The binder covers a largely helical surface of shikimate kinase from Actinomycetaceae, where hydrophobic patches lie among serines and charged side chains.

Target sequence: MSSAITPQLVLVGTAGSGKTTIAREIAARCGLSLTEDIEILQSEYSRSLDELIADEDFPFDRALEEAGERLLNGMCDIAVLSPSQVRHQRIIDRLIALKEQGSAVVLLQLPIDQAARRVGLNAPRSVGLGAPRSLFAMMTRELDRTYLEFASFSCDTGLKTPSEVAENIIVACKMATV

Starting minibinder, 75 residues: MEEEEEEVDETIELLIKVLREEGDDEEAKLIEENKNDPEFRILVKRLMYALIFGVSYPVQIDFEELLDYAKKKRR

Computed backbone of the complex, before any changes:
């Protein structure tokens, strides 16, 4: 008899990928708890993500890493992890350990055009707006490439509902539904 | 904070690459001239996180601030 490992499922994906919505659908169908590193971060500092990012004195990257560590060492069943966490060796080491203990790490992928649209980078161009969109695309490719080295598998979320993606993950991970 | 500095380095290199590919060579040069400036690197970090988390309204403002800073620091 094995003890349940928590988290048993870790979802990663870029902005616009729908990871939070998909995670909620899986949690509801399987009767599982769900937590996100950004929720832990915002709760700890009682400030919104926008406020924390804009504060030049806030050590955002280190604070986010600490939230990720608490998430991945905590009691939630499903974890939603910010895409930049892969830069932290302690996070990488924990993800590897979770996989070795039977957890799934799933990368949610979305075609760049769709991801950019969902985060509002398709607005009519003004000076400089083109470069941020191109940077978003390149950063997304780099993060995806890195996560594919760790992920148990990846899911294409393009042209699919969150419910369809959730079902695919539930089947692939052989998760029990309620 | 070596991991954070490496990410900023990568973001700067990507930004320079994107600007040159789009024909914005003057802007790319401004970025390159300021890439080791600590205050400039803070602005790059803010832009980076705004993009990673999809915070739409600050992205345009953060990029404009970054370019304005680089123009002011020109010596």
């Amino acid at each position: 008899m094995s003890s349940a490992i928590t988290p048993q499922l870790v979802l990663v994906g870029t902005a616009g990928s729908g990871k939070t919505t998909i995670a909620r659908e899986i949690a509801a169908r399987c009767g599982l708890s769900l937590t996100e590193d950004i929720e832990i971060l915002q709760s700890e500092y009682s400030r919104s993500l926008d406020e924390l990012i804009a504060d030049e004195d806030f050590p955002f990257d280190r604070a986010l890493e600490e939230a990720g560590e608490r998430l991945l060492n905590g009691m939630c069943d499903i974890a939603v992890l910010s895409p930049s966490q892969v830069r932290h060796q302690r996070i990488i080491d924990r993800l590897i350990a979770l996989k070795e203990q039977g957890s799934a790490v799933v990368l949610l992928q979305l075609p760049i055009d769709q991801a950019a649209r969902r985060v509002g980078l398709n607005a009519p161009r003004s000076v400089g707006l083109g470069a941020p969109r191109s940077l978003f695309a390149m950063m997304t490719r780099e993060l995806d490439r890195t996560y594919l080295e760790f992920a148990s598998f990846s899911c294409d979320t393009g042209l699919k509902t969150p419910s369809e993606v959730a079902e695919n993950i539930i089947v692939a991970c052989k998760m029990a539904t309620v | 904070m070596e991991e954070e500095e490496e990410e900023v380095d990568e973001t700067i290199e990507l930004l320079i690459k994107v600007l040159r590919e789009e024909g914005d060579d003057e802007e790319a040069k401004l970025i390159e001239e300021n890439k080791n400036d600590p205050e400039f690197r803070i602005l790059v970090k803010r832009l980076m996180y705004a993009l990673i988390f999809g915070v739409s309204y600050p992205v345009q403002i953060d990029f404009e601030e970054l370019l304005d800073y680089a123009k002011k620091k020109r010596r």

Initially, binder helix 1 lies along target A131, L135 and M138, helix 3 reaches target I53, F60 and M139, and helix 4 meets target L121 and P132. All structures and binding outcomes here are computed predictions, not assay results. Each mutant carries substitutions in the binder and is compared with the incumbent, the best design so far.

## Mutant 1

Is T11→A + M48→T an upgrade over the starting design for binding?

Prediction: Yes, it's an upgrade, and both substitutions carry forward. Binder A11 in helix 1 still touches target L135, and binder T48 in helix 3 still touches target M139. Smaller side chains may let the helices seat better, though neither change is tested alone.

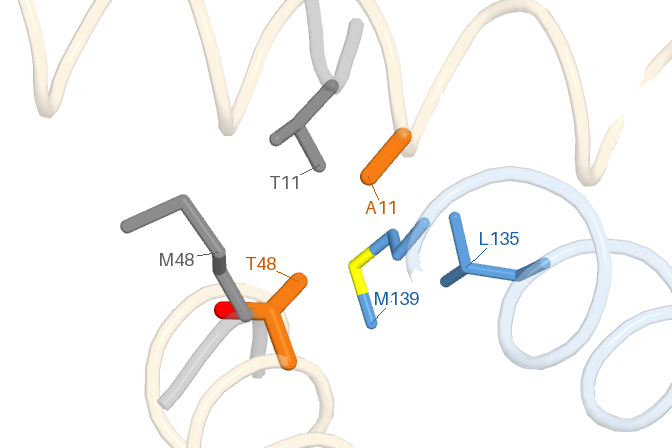
T11→A + M48→T beside target L135 and M139, with old side chains gray, new ones orange and target residues blue. These views use one predicted model apiece and draw its polar contacts as dashes; the text counts only contacts that most of the models share.

## Mutant 2

How is binding affected by S56→N + F63→N?

Prediction: Very negatively, so the incumbent stays. In helix 4, binder S56 grazes target D50 and binder F63 rests on target P132, but the mutant cannot be placed reliably. Losing the aromatic cover over proline is a plausible cause.

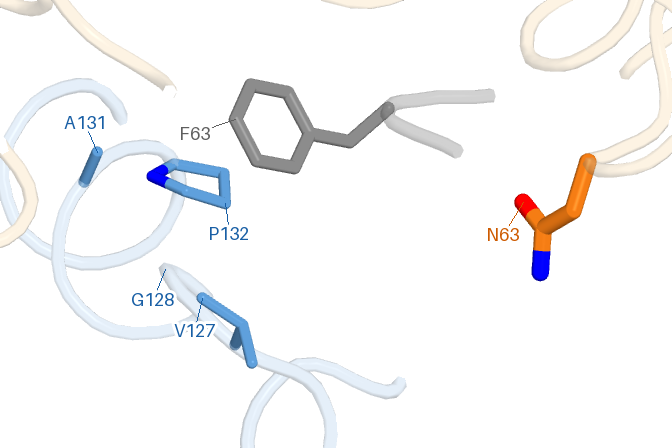
F63→N overlaid on the incumbent's pose, near target G128, A131 and P132.

## Mutant 3

Could Y49→K + F53→E cost the binder some of its grip?

Prediction: No, the modelled grip tightens, making this the incumbent. In helix 3, lysine retains tyrosine's contacts with target I53 and F60. Glutamate gives up several of phenylalanine's hydrophobic contacts but hydrogen-bonds to target S84, suggesting that this pocket welcomes a polar tip.

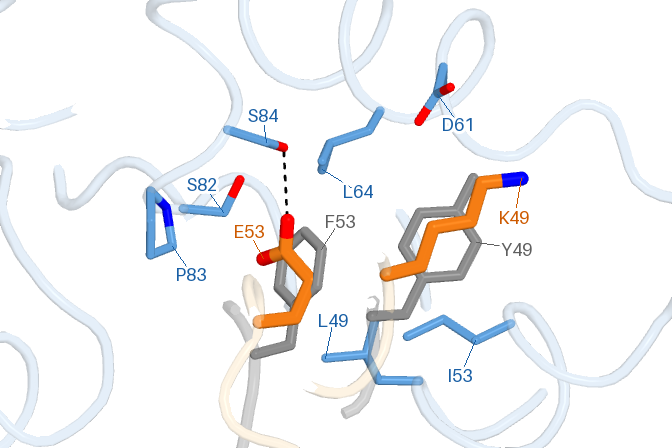
Y49→K + F53→E near target I53, D61, S82 and S84.

## Mutant 4

Does L14→H + K49→D push affinity up or down?

Prediction: Up, and both are kept. Histidine in helix 1 preserves leucine's packing on target S134, L135 and M138 while adding hydrogen bonds to S134. Aspartate in helix 3 forms a salt bridge with target R87, which may offset its proximity to the target's acidic D61.

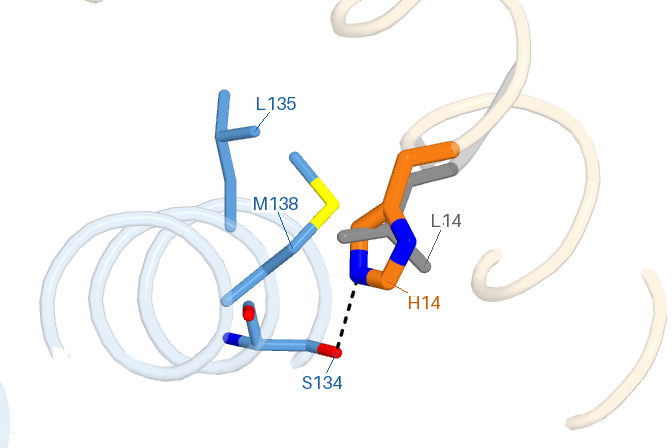
L14→H beside target S134, L135 and M138.

## Mutant 5

Is E53→K + F63→A an upgrade over the incumbent?

Prediction: No, it's a large downgrade and is dropped. Lysine in helix 3 loses glutamate's hydrogen bonds to target S82 and S84, alanine in helix 4 loses contact with target G128, and the binder shifts. Lysine's inability to accept those bonds probably contributes.

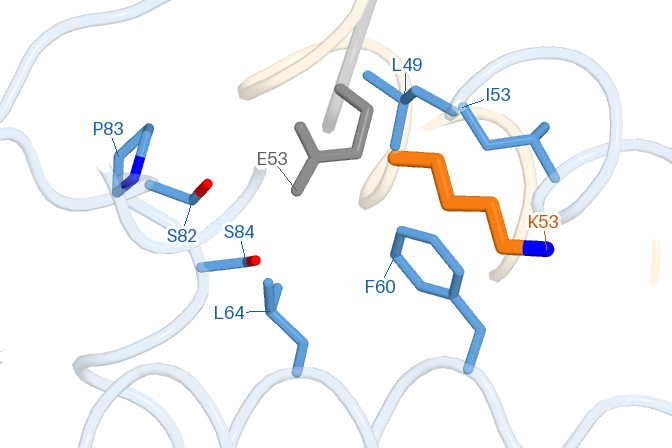
E53→K among target F60, S82 and S84.

## Mutant 6

How does binding respond to K45→E + L51→F?

Prediction: Very negatively, and neither helix 3 change is kept. No dependable bound arrangement emerges. Glutamate would turn a salt bridge with target D61 into repulsion, while phenylalanine may crowd the space where leucine meets target L121 and L135.

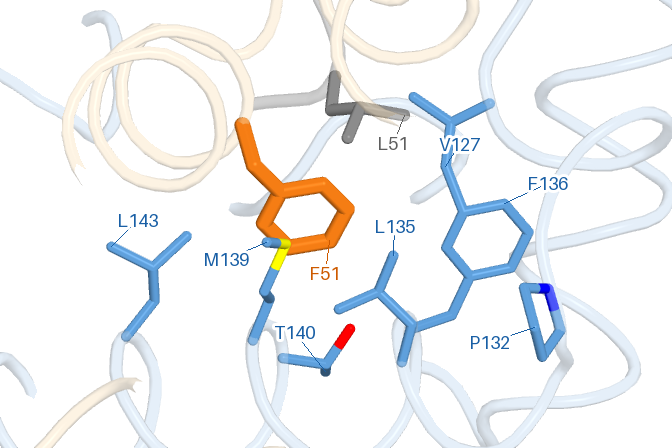
L51→F near target L135, F136 and M139.

## Mutant 7

Could V18→A + F63→Y loosen the binder's grip?

Prediction: No, the expected grip stays about as before, and the incumbent remains. Alanine in helix 1 lets go of target S134 but keeps A131. Tyrosine in helix 4 loses target G128 but still covers P132, apparently an adequate stand-in for phenylalanine.

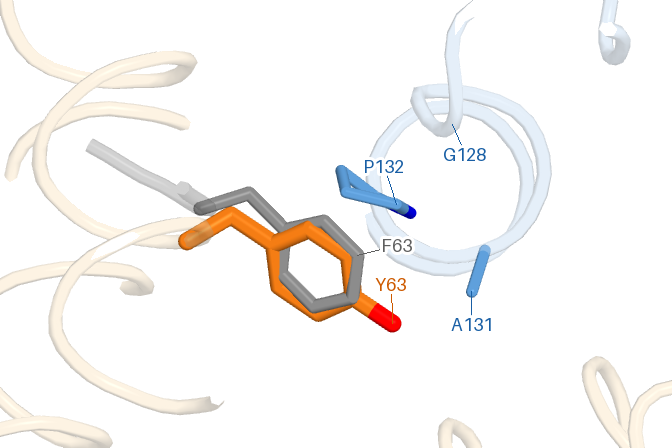
F63→Y beside target G128, A131 and P132.

## Mutant 8

In your view, does E39→N + Q60→N raise or lower affinity?

Prediction: Neither, it seems, so the pair is set aside. Neutralizing binder position 39 in helix 3 removes a like charge near target E56, without evident benefit. Binder position 60 in helix 4 has no lasting target contact in either form.

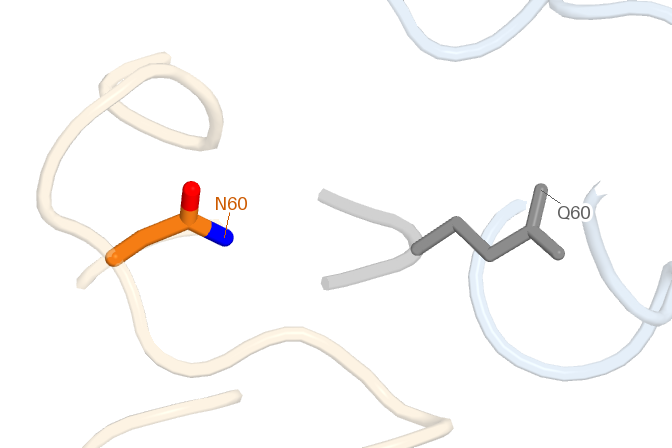
Q60→N with the incumbent overlaid on the mutant's pose and no target residue close enough to draw.

## Mutant 9

Is V55→N + P58→A an upgrade for binding?

Prediction: Yes, and it becomes the incumbent. In the binder's loop, valine's packing against target L49 and D50 gives way to a hydrogen bond with D50, plausibly a better match for a carboxylate. Alanine in helix 4 only brushes target I53, so any contribution from replacing proline may be indirect.

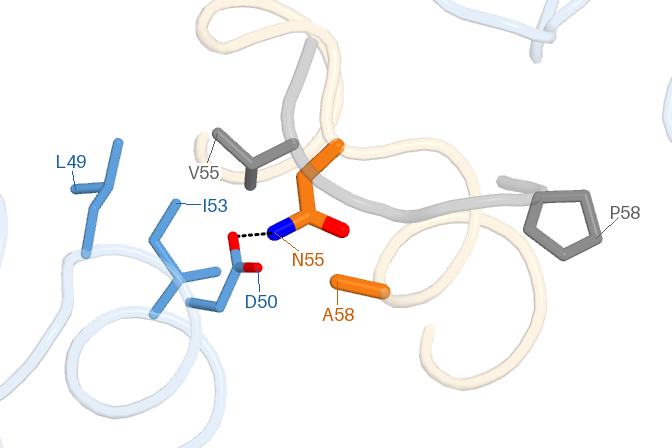
V55→N + P58→A near target L49, D50 and I53.

## Mutant 10

How is binding affected by K45→Y + V59→Y?

Prediction: Very negatively, and both are discarded. Binder Y45 in helix 3 replaces a salt bridge to target D61 with a hydrogen bond and packing. Binder Y59 in helix 4 leaves target P132 and hydrogen-bonds to the target backbone at V119, G120 and L121. These gains apparently cannot repay the lost charge pairing or added bulk.

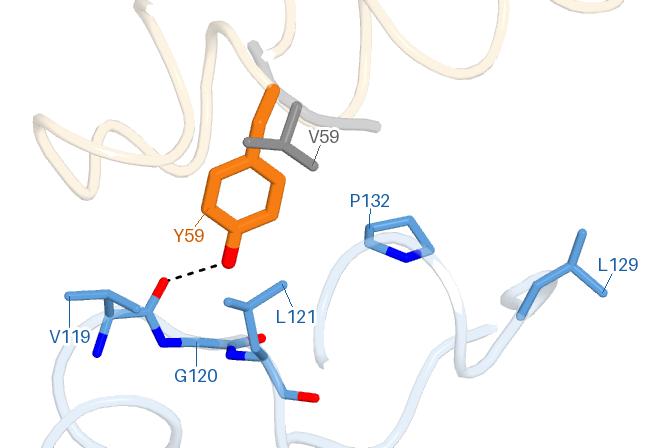
V59→Y near target V119, G120, L121 and P132.

## Mutant 11

Could I52→M + F63→Y cost the binder some grip?

Prediction: No, the computed grip is much the same, and the incumbent stands. Methionine in helix 3 keeps target S84 and M139 but loses P83 and R87, while tyrosine again covers target P132. The remaining packing seems sufficient.

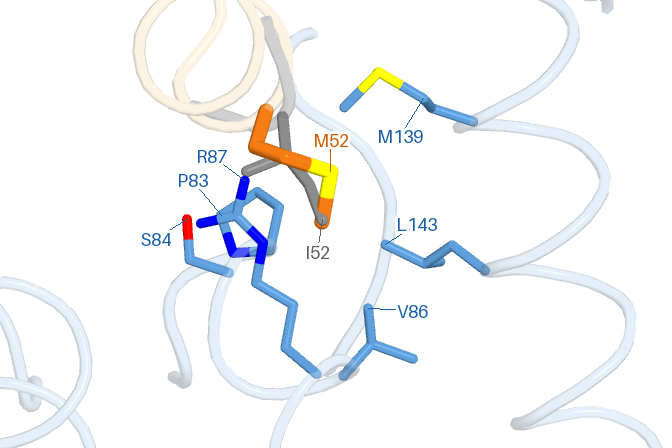
I52→M among target P83, S84, R87 and M139.

## Mutant 12

Which way does L43→H + I61→L push affinity?

Prediction: Neither direction, it seems, and neither is kept. These binder positions, in helices 3 and 4, make no persistent target contact before or after, which fits the lack of effect.

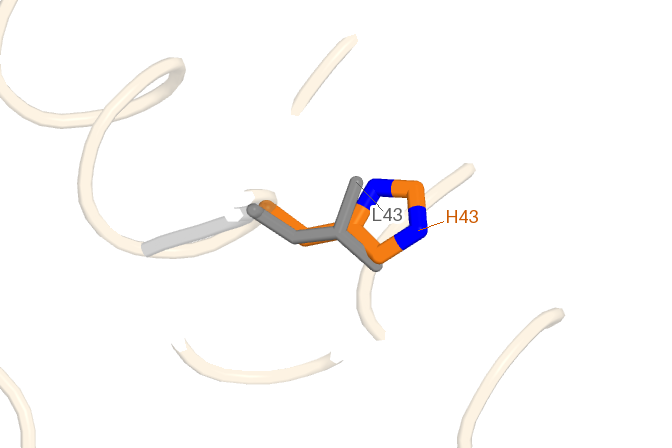
L43→H, with no target residue close enough to draw.

## Mutant 13

Is A11→F + R46→I an upgrade over the incumbent?

Prediction: No, it's a steep downgrade and is rejected. The mutant's placement is uncertain. Phenylalanine in helix 1 may not fit where alanine meets target L135, and isoleucine in helix 3 removes a positive charge beside target E56.

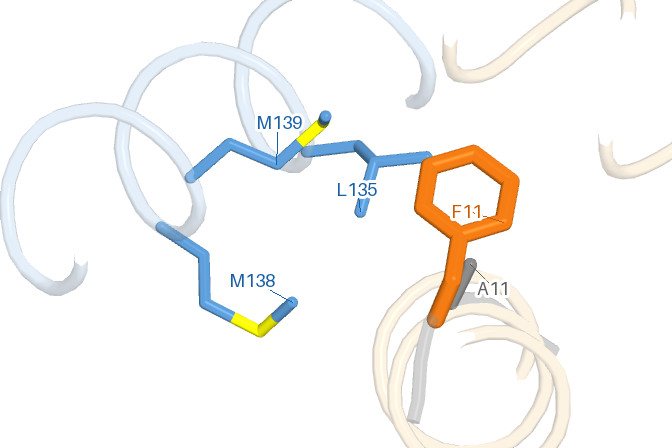
A11→F overlaid on the incumbent's pose, near target L135, M138 and M139.

## Mutant 14

How is binding affected by T48→M + R75→Q?

Prediction: It isn't, really, so the incumbent stays. Restoring methionine keeps contact with target M139 but forfeits hydrogen bonds to target R87. The binder's terminal residue has no steady contact either way. This hints that A11 matters more than T48 in mutant 1, though the surrounding binder now differs.

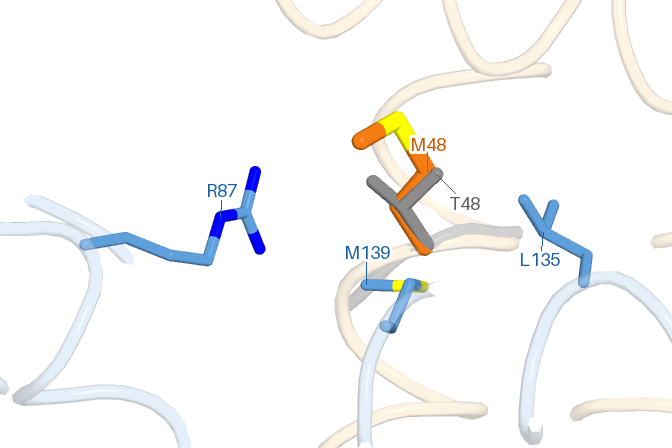
T48→M beside target R87, L135 and M139.

## Mutant 15

Could L15→Q + A50→F weaken the binder's grip?

Prediction: Yes, the modelled grip loosens, and the pair is dropped. Glutamine in helix 1 still meets target A131 and L135, perhaps at the price of burying a polar amide. Phenylalanine in helix 3 presses on target D50, I53 and A54, where alanine only skims I53, so more contact is no guarantee of improvement.

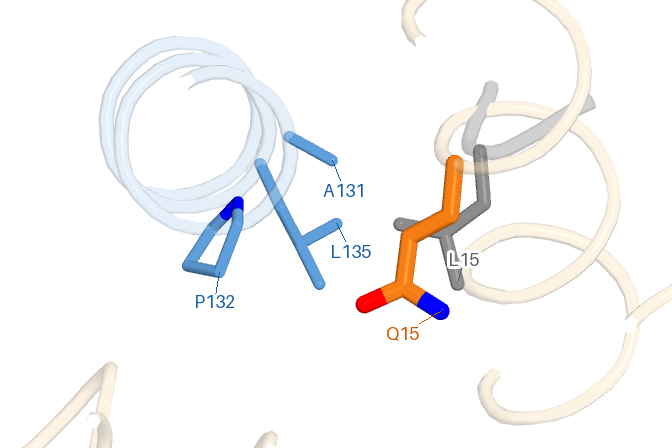
L15→Q beside target A131, P132 and L135.

## Mutant 16

Would you expect E22→Y + G54→L to push affinity up or down?

Prediction: Far down, leaving the incumbent in place. Tyrosine in helix 1 loses the salt bridge to target R125, and the binder docks differently. The loop glycine lies near target A15 and V119, whereas leucine lands on target M139, E142 and L143, possibly because the original arrangement cannot accommodate it.

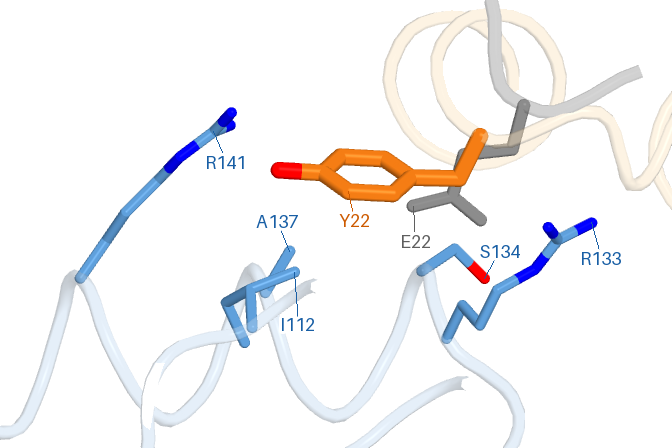
E22→Y near target R133, S134 and A137, with the incumbent overlaid on the mutant's pose.

## Mutant 17

Is A11→L + E53→Y an upgrade for binding?

Prediction: No, it's a large downgrade and is not kept. No trustworthy complex emerges. Leucine may crowd target L135, and tyrosine is unlikely to reproduce glutamate's bonds to target S82 and S84. Earlier designs accommodate phenylalanine at binder position 53, so the ring alone may not explain the result.

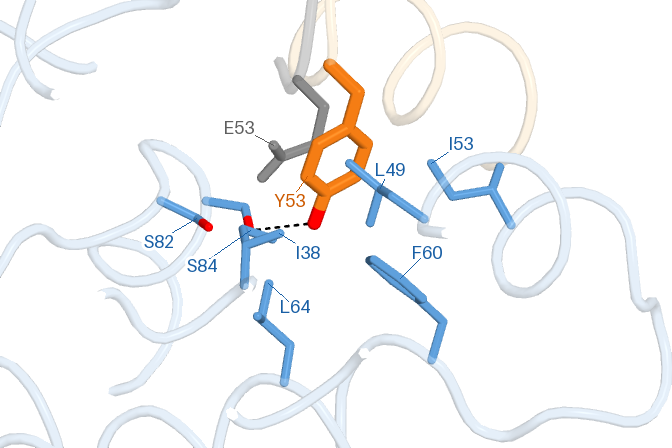
E53→Y among target I53, F60, S82 and S84.

## What the target wants

The best design is mutant 9, predicted to bind far better than the start. It carries T11→A + L14→H + M48→T + Y49→D + F53→E + V55→N + P58→A.

Final sequence: MEEEEEEVDEAIEHLIKVLREEGDDEEAKLIEENKNDPEFRILVKRLTDALIEGNSYAVQIDFEELLDYAKKKRR

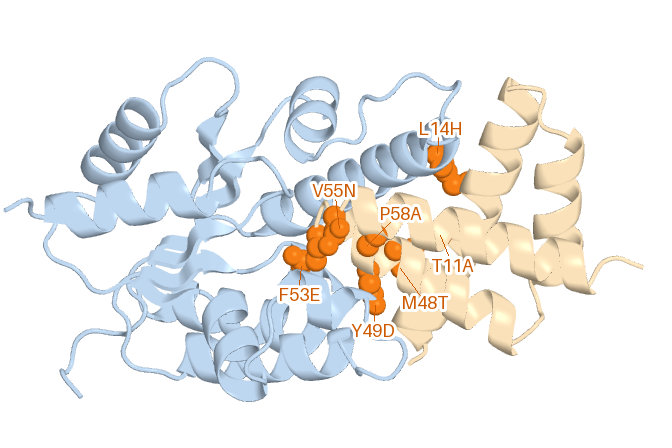
The final complex, with the target pale blue, the binder pale orange and side chains that differ from the start as orange spheres.

The predictions favor compact hydrophobic side chains against the target stretch from A131 to M139, supplied by binder A11, L15, L51, I52 and V59, with phenylalanine or tyrosine at 63. Binder positions 48 and 52 also tolerate methionine.

Around that core, they favor matched polar partners: binder H14 with target S134, binder E53 with target S82 and S84, and binder N55 with target D50. Binder E22, K45 and D49 form salt bridges with target R125, D61 and R87, respectively.

They disfavor bulk at binder positions 11, 50, 51, 54 and 59, glutamine at 15, loss of the ring at 63, and removal or reversal of the charges at 22, 45, 46 and 53. Because the substitutions come in pairs, each of these single-position lessons remains an inference.